Q: The target is a thioredoxin-dependent peroxiredoxin: MLKKTQDFSLKDKEGKKYSLKNFTSDFIVLYFYPKDDTPGCTIEAQEFTQDLDKFEGLNTIIIGISGGNKETKSKFCNKYNLKVLLLSDPDFLISKKYGVYGEKSFLGKKFMGIKRTTFILDKNRDIIKTYENVKPAGHSEEVLEFIKSKD

The starting design is a 77-residue minibinder: SLFTKEDRKEIRKLIKKLKKAESEKEMKEAAEKLKKKFKEYDEKLENEEEAGKMSEEERKAYEELRLEAVKEYYKLQ

The predicted pose of the binder on its target:
């Protein structure tokens, strides 16, 4: 079980690089989602966007990570007016380090991808909560309630 | 015949719904119907007598549709 985070340097929709050390928040919600502009990933990002003011009130930053690049992130964010910080992991190196890139299946056929997973990090950037096999709808509120319980 | 033209048409309709899905609900509904259809046929094919009712051409078509469904599902993952 991953207890401590792995730092990274990943680019947002504009090509700006971010690392965990860029943030001084009490909490970070670091979520991994399979692919830009897909139905589940859209709901997840939209609900986090709708709750951003509430997370800010809890001194919490939301970061989403998936494959793709700045162009796919820019199109995704613009299409759905997403306000959450989305970072590109085009070679899935960071997703692999977090143990969330692996084998998936449909109809008995296998393929590789990101397994929808959310980590909650504390001020020391230790992982204090992991959500595996996340169901997109309602997840933002689920995370929000957990962080409230730590305040 | 175990895998008729009408059976293939039904699966193609479900694959089209998956490809055109605009919501998580639509995607999940199409995916679950595809899972059910392929499970039904896979179970029938485990029976030697039933498996004999599917021609080589029908078996090839069946697997081609499975791969097409997987391809469309993968695009949404």
């Amino acid at each position: 079980m991953l207890k401590k985070t792995q730092d990274f340097s990943l680019k947002d929709k504009e090509g700006k690089k971010y690392s965990l050390k860029n943030f001084t928040s009490d909490f970070i919600v670091l979520y991994f989602y399979p692919k830009d502009d897909t139905p589940g990933c859209t709901i997840e990002a939209q609900e986090f966007t709708q709750d951003l003011d509430k997370f800010e009130g809890l001194n919490t930053i939301i970061i989403g990570i998936s494959g793709g690049n700045k162009e796919t992130k820019s199109k995704f964010c613009n299409k759905y007016n997403l306000k959450v910080l989305l970072l590109s992991d085009p070679d899935f190196l960071i997703s692999k380090k977090y143990g969330v890139y692996g084998e998936k299946s449909f109809l008995g056929k296998k393929f590789m991808g990101i397994k929808r997973t959310t980590f909650i990090l504390d001020k020391n950037r230790d992982i204090i909560k992991t959500y595996e096999n996340v169901k997109p709808a309602g997840h933002s509120e689920e995370v929000l309630e957990f962080i409230k319980s730590k305040d | 015949s175990l895998f008729t033209k009408e059976d293939r048409k039904e699966i193609r309709k479900l694959i089209k719904k998956l490809k055109k899905a605009e919501s998580e609900k639509e995607m999940k509904e199409a995916a679950e119907k595809l899972k059910k259809k392929f499970k039904e046929y896979d179970e029938k094919l485990e029976n030697e007598e039933e498996a004999g009712k599917m021609s080589e051409e029908e078996r090839k078509a069946y697997e081609e549709l499975r791969l097409e469904a997987v391809k469309e599902y993968y695009k949404l993952q």

Where do they meet?

A: The binder's second and fourth helices gather around the target's Phe106, Leu107, Lys109 and Phe111, and also reach its Lys35 and a patch around Pro39 and Pro136. All structures and outcomes here are computed predictions, untested by experiment.

Q: The first replacement is leucine 76 to glutamine, in helix 4, where the leucine grazes the target's Thr38 and Pro39. If built, would this design bind better than the start?

A: Probably not; it is predicted to fall short. Gln76 grazes the same residues. Binder Gln77 gains a backbone-to-backbone hydrogen bond with target Lys35, but Tyr74 loses its bond there and Glu24 leaves target Gly40. A nonpolar side chain may suit the proline better.

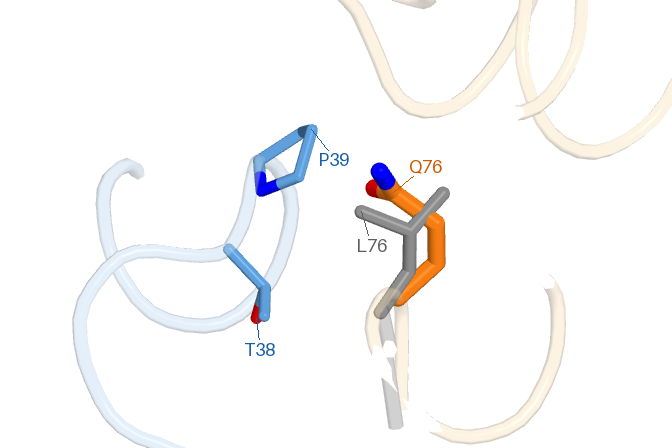
Leucine 76 to glutamine, with the old side chain gray, the new one orange, and target Thr38 and Pro39 blue. In every panel, a dashed line is a polar contact in that particular model; only those that persist from model to model count as bonds in the text.

Q: Glu24, in helix 2, rests on the target's Pro39, Gly40 and Pro136. Does glutamate 24 to lysine push affinity up or down?

A: Far down, by prediction, with no reliable bound arrangement. A positive charge may be unwelcome on this largely nonpolar patch near target Lys135.

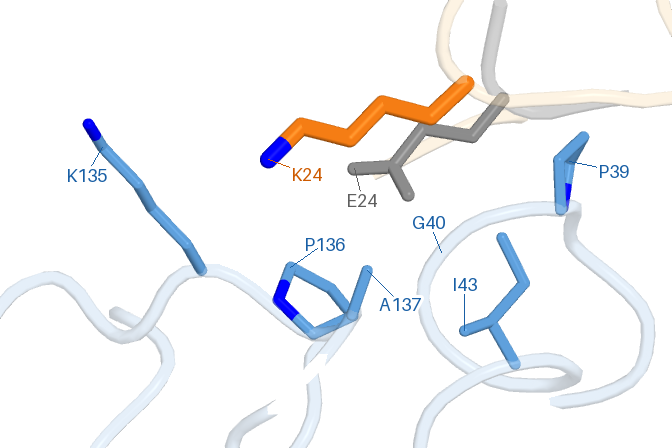
Glutamate 24 to lysine, with target Pro39, Gly40, Ile43, Lys135 and Pro136.

Q: Ser23, in a binder loop, brushes target Pro39. True or false: serine 23 to proline costs some binding.

A: True, binding is expected to drop, and the binder's placement becomes uncertain. Proline might constrain the turn into helix 2 unfavorably.

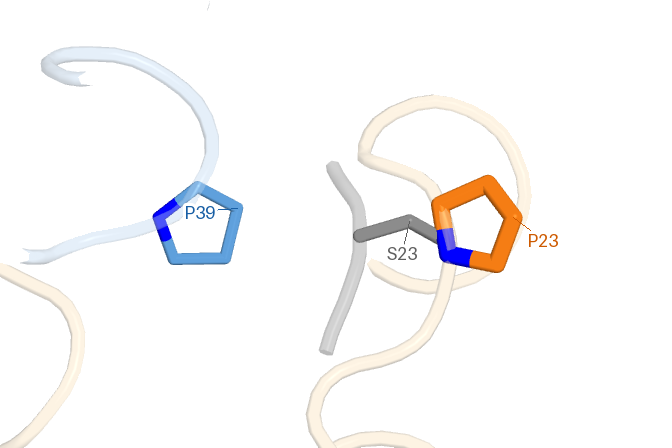
Serine 23 to proline, with target Pro39.

Q: Take leucine 34 to glutamine, glutamate 63 to asparagine and tyrosine 74 to phenylalanine. The originals respectively touch target Phe106, skim Lys109, and meet Phe111 with a backbone hydrogen bond to Lys35. Would this design beat the start?

A: Probably not; predicted binding is far weaker, with no dependable placement. Putting a polar group against target Phe106 could hurt, but the replacements can't be separated.

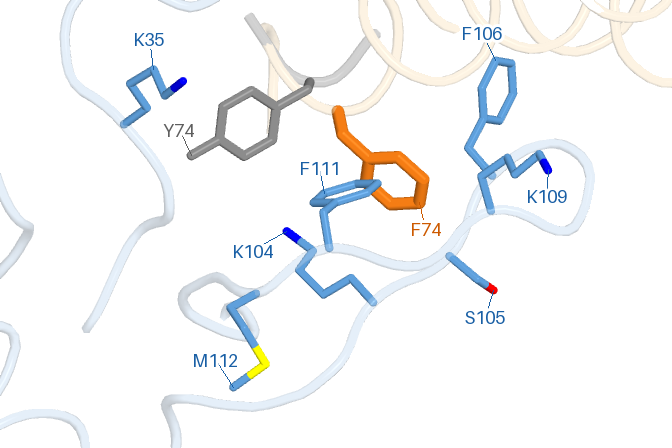
Tyrosine 74 to phenylalanine, overlaid on the earlier pose, with target Lys35, Phe106 and Phe111.

Q: Ala31, in helix 2, lies against target Phe106. Which way does alanine 31 to leucine move affinity?

A: Down, in the model, and no clear complex emerges. There is probably too little room for leucine beside that ring.

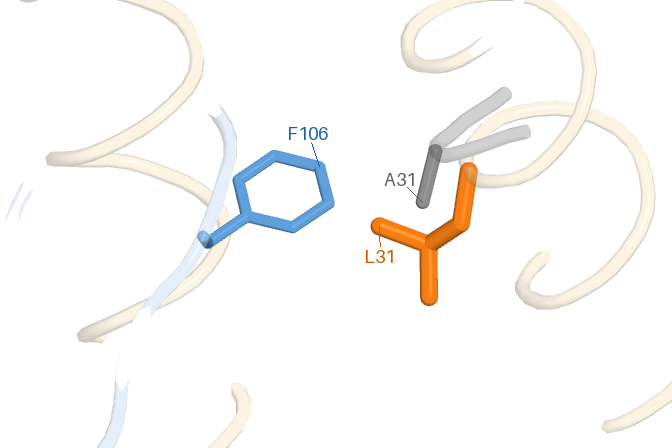
Alanine 31 to leucine, with target Phe106.

Q: Back to Tyr74 in helix 4, which contacts target Phe111 and Lys35. True or false: tyrosine 74 to lysine weakens binding.

A: False; predicted binding improves, making this the best design so far. Lys74 still leans on target Phe111, though the backbone bond to Lys35 is absent in this model. Those contacts don't explain the gain.

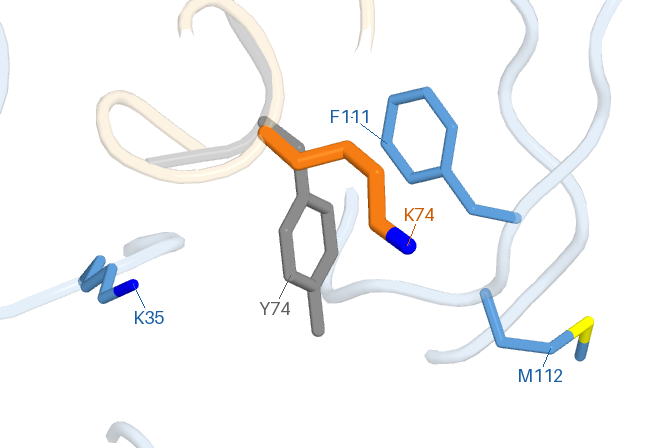
Tyrosine 74 to lysine, with target Lys35, Phe111 and Met112.

Q: With Lys74 kept, binder Glu24 touches target Pro136, Leu34 touches Phe106, and Glu63 forms a salt bridge with Lys109. Would glutamate 24 to glycine, leucine 34 to tyrosine and glutamate 63 to lysine do better?

A: Probably not; the design is computed to fall far short and has no convincing pose. Facing target Lys109 with another positive charge is one plausible cause among several.

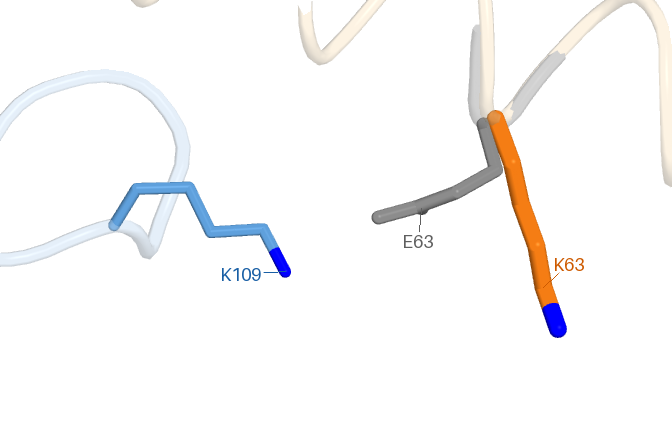
Glutamate 63 to lysine, overlaid on the earlier pose, with target Lys109.

Q: Binder Glu22 grazes target Pro39. In helix 4, Arg66 lies along target Leu107 and Lys109, hydrogen-bonding to the former's backbone, while Tyr73 meets Phe106 and Phe111. Where do glutamate 22 to alanine, arginine 66 to phenylalanine and tyrosine 73 to phenylalanine send affinity?

A: Sharply down, the predictions say. The binder sits differently, and none of the new residues keeps a stable contact. Losing the arginine's hydrogen bond may contribute.

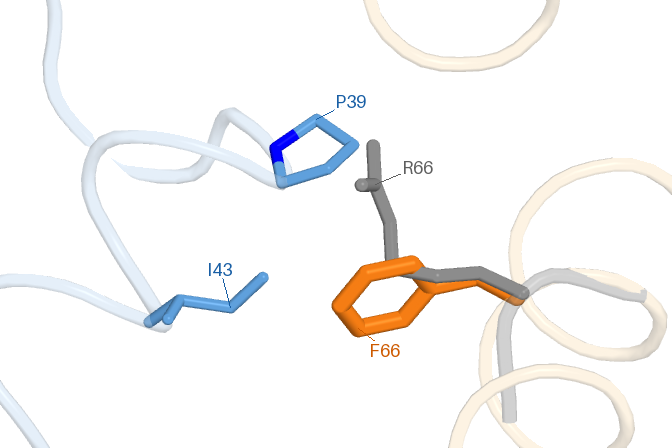
Arginine 66 to phenylalanine, with the old binder overlaid on the new pose beside target Pro39 and Ile43.

Q: True or false: glutamate 24 to tyrosine, where the binder touches target Pro136, sacrifices binding.

A: False; modelled binding rises, and Tyr24 joins Lys74 in the best design so far. It covers the target's Pro39, Gly40, Ile43 and Pro136, probably because a broad ring suits that nonpolar surface. Binder Lys28 now sits near target Lys135, a like charge.

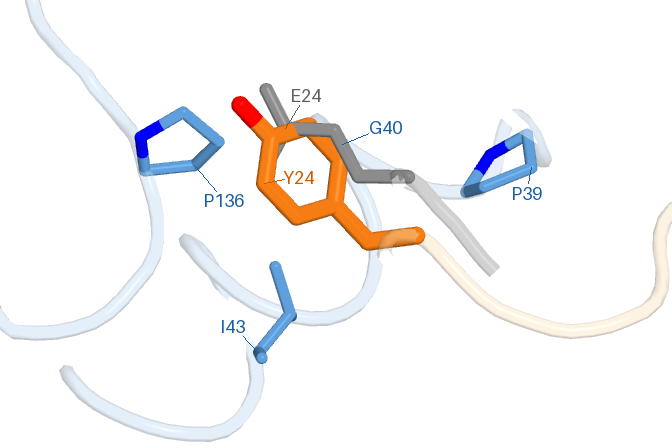
Glutamate 24 to tyrosine, with target Pro39, Gly40, Ile43 and Pro136.

Q: Would changing that helix 2 residue, lysine 28 to arginine, improve on it?

A: Probably not; they are predicted to be about even, so Lys28 stays. Arg28 makes no lasting contact, which suggests a peripheral position.

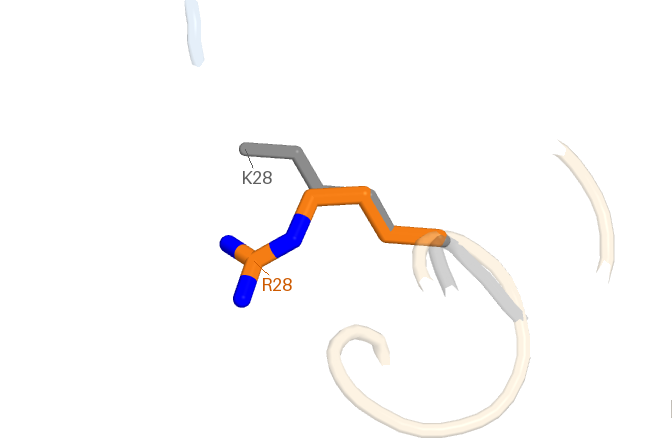
Lysine 28 to arginine, with no target residue close enough to draw.

Q: Consider glutamate 22 to lysine in the loop, methionine 27 to phenylalanine in helix 2, and glutamate 48 to proline in helix 3. Only the methionine now reaches the target, brushing Pro39. Is affinity up or down?

A: Up, by prediction, and all three are carried forward. Phe27 settles against target Pro39, while Lys22 and Pro48 make no regular contact. Binder Tyr24 adds target Ala137, and Leu34 leaves Phe106. The ring against proline is an appealing explanation, but no design isolates it.

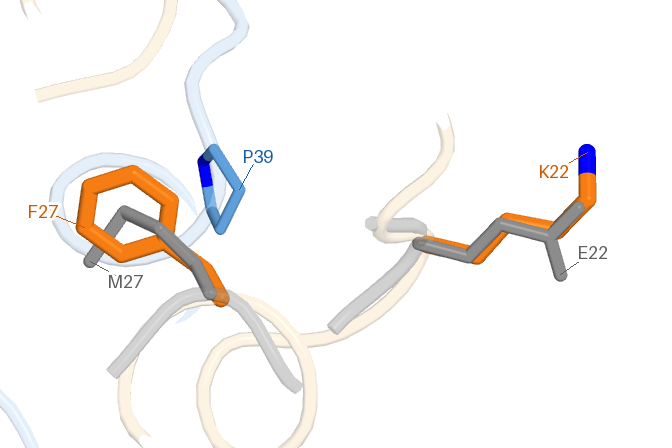
Methionine 27 to phenylalanine and glutamate 22 to lysine, with target Pro39.

Q: Lys75, in helix 4, skims target Lys35 and Thr38. True or false: lysine 75 to glutamate loses binding.

A: False; expected binding is about the same, and the replacement isn't kept. Glu75 forms a salt bridge with target Lys35, and binder Gln77 reaches Pro34. However, binder Tyr24 leaves Ala137, and Lys74 loses the backbone bond to Lys35 that it makes in the best design so far. The changes may cancel.

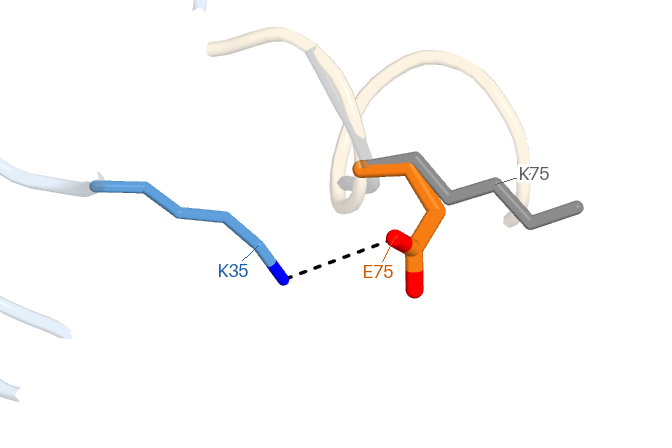
Lysine 75 to glutamate, with target Lys35.

Q: Binder Ala31 touches target Phe106, Leu76 now rests on Pro39, and the terminal Gln77 hydrogen-bonds to Lys104. Would alanine 31 to glycine, leucine 76 to isoleucine and glutamine 77 to asparagine bind better?

A: Probably not; the predicted loss is large. Gly31 hardly reaches target Phe106, though binder Leu34 returns there. Ile76 meets target Thr38 and Pro39, and Asn77 makes a backbone bond to Lys104. Binder Tyr24 loses Ala137, and Lys74 its bond to Lys35. Glycine may also loosen helix 2, though its share is unknown.

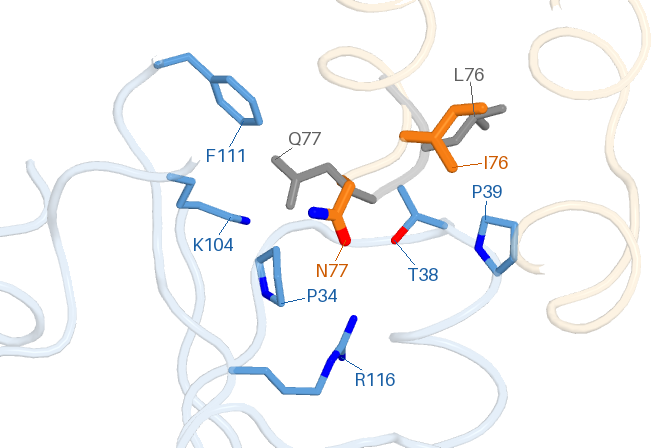
Glutamine 77 to asparagine and leucine 76 to isoleucine, with target Thr38, Pro39 and Lys104.

Q: What about alanine 31 to serine, beside target Phe106, with phenylalanine 38 to arginine and arginine 66 to glutamine, both on target Leu107? Does affinity rise or fall?

A: It is computed to fall. Ser31 keeps target Phe106, joined by binder Leu34, and Arg38 touches Leu107 and bonds to its backbone, but Gln66 scarcely reaches it. The new arginine apparently can't make up for what the combination removes.

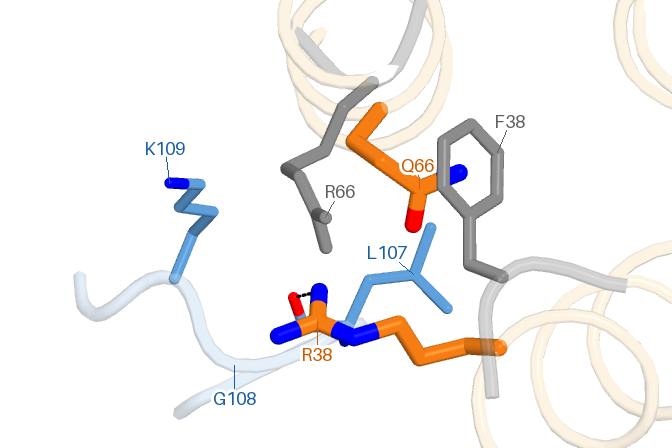
Phenylalanine 38 to arginine and arginine 66 to glutamine, with target Leu107, Gly108 and Lys109.

Q: Binder Phe27 contacts target Pro39, Arg66 holds Leu107 and Lys109, and Lys74 meets Lys35 and Phe111. True or false: phenylalanine 27 to methionine, arginine 66 to proline and lysine 74 to isoleucine cost binding.

A: True, and heavily, in the model. Ile74 keeps the old contacts, but Met27 loses target Pro39, and Pro66 merely touches Leu107. Binder Leu34 gains contacts while Tyr24, Val70 and Gln77 lose some. Proline may well distort helix 4.

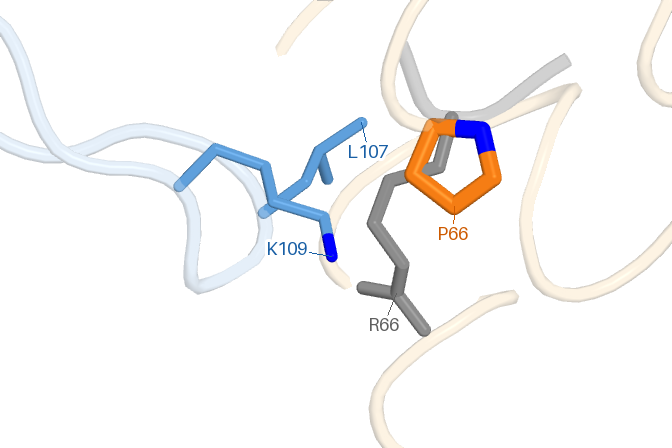
Arginine 66 to proline, with target Leu107 and Lys109.

Q: Would arginine 66 to methionine alone, at that same contact with target Leu107 and Lys109, beat the best design so far?

A: Probably not; weaker binding is predicted. Met66 lies against both residues but cannot donate a hydrogen bond to the Leu107 backbone. This suggests that arginine's polar tip matters as well as its length.

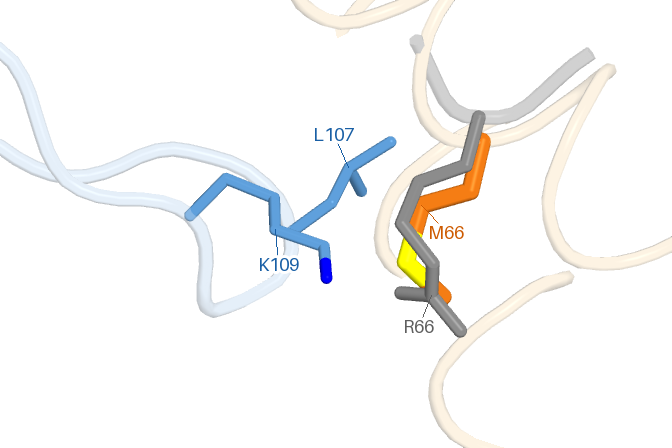
Arginine 66 to methionine, with target Leu107 and Lys109.

Q: Combine arginine 66 to methionine with tyrosine 73 to tryptophan, on target Phe106 and Phe111, and lysine 74 to threonine, on Phe111 and Lys35. Which way does affinity go?

A: Far down, by prediction. All three keep their packing partners, but the hydrogen bonds to target Leu107 and Lys35 disappear. Tryptophan's bulk or threonine's poor fit to helices could deepen the loss.

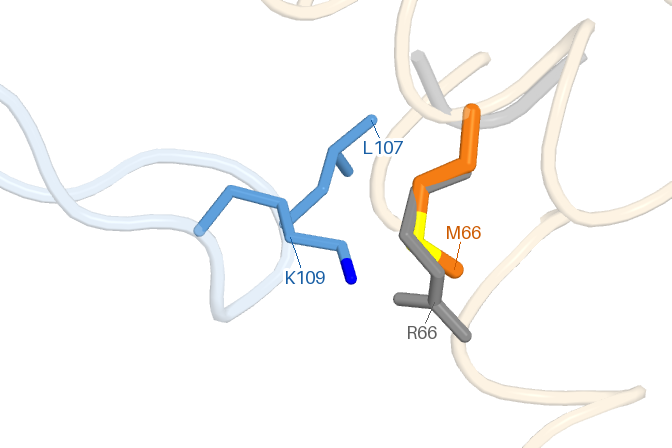
Arginine 66 to methionine in the combined design, with target Leu107 and Lys109.

Q: Glu63, in helix 4, pairs with target Lys109. True or false: glutamate 63 to tryptophan gives up some binding.

A: True, a loss is expected. Trp63 finds no stable partner, and binder Arg66 slips off target Lys109. The salt bridge probably helps hold that lysine in place.

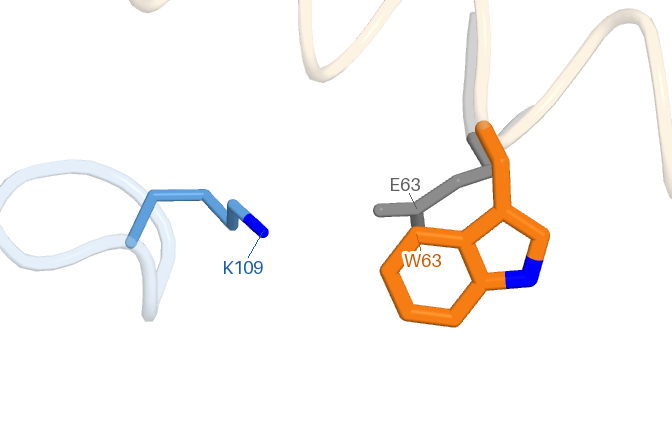
Glutamate 63 to tryptophan, with target Lys109.

Q: Binder Lys22 has no regular partner, while Arg66 and Gln77 hydrogen-bond to target Leu107 and Lys104 respectively. Would lysine 22 to glycine, arginine 66 to leucine and glutamine 77 to asparagine come out ahead?

A: Probably not; modelled binding is much weaker. Gly22 stays unengaged, Leu66 touches target Leu107 and Lys109 without the hydrogen bond, and Asn77 makes a backbone bond to Lys104. Losing arginine likely explains part of the drop.

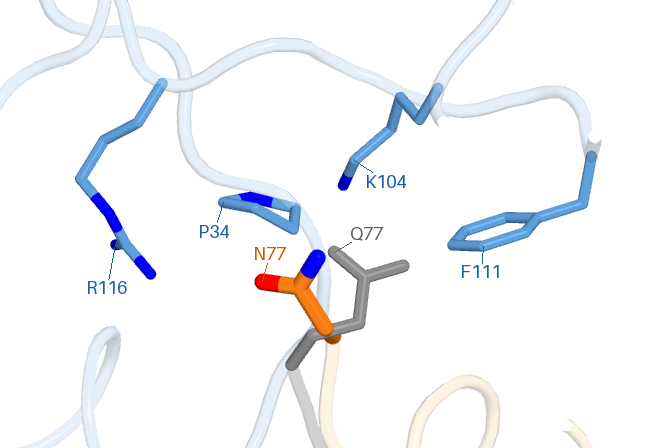
Glutamine 77 to asparagine, with target Pro34, Lys104, Phe111 and Arg116.

Q: Which design is best overall?

A: The one carrying Lys22, Tyr24, Phe27, Pro48 and Lys74. It is predicted to bind far better than the start, with a confidently modelled interface. Its sequence is: SLFTKEDRKEIRKLIKKLKKAKSYKEFKEAAEKLKKKFKEYDEKLENPEEAGKMSEEERKAYEELRLEAVKEYKKLQ

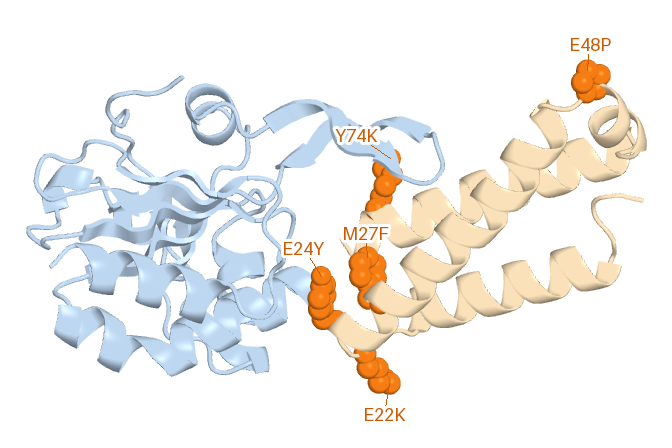
The final complex, with the target pale blue, the binder pale orange, and side chains that differ from the start as orange spheres.

Q: What does this target want from a binder?

A: The predictions favor aromatic cover around the target's Pro39, from binder Tyr24 and possibly Phe27, with nonpolar Leu76 alongside. The target's Phe106, Leu107 and Phe111 are cradled by the binder's small Ala31, together with Lys35, Phe38, Val70, Tyr73 and Lys74.

Among polar contacts, they favor Arg66 bonding to the target's Leu107 backbone and Glu63 pairing with its Lys109. Gln77 reaching target Lys104 may help too, though it is never changed alone.

They argue against lysine at binder position 24, proline at 23, bulk at 31, glutamine at 76, and trading the charged side chains at 63 or 66 for hydrophobic ones. An added salt bridge, as at 75, need not improve predicted binding when other contacts are lost with it.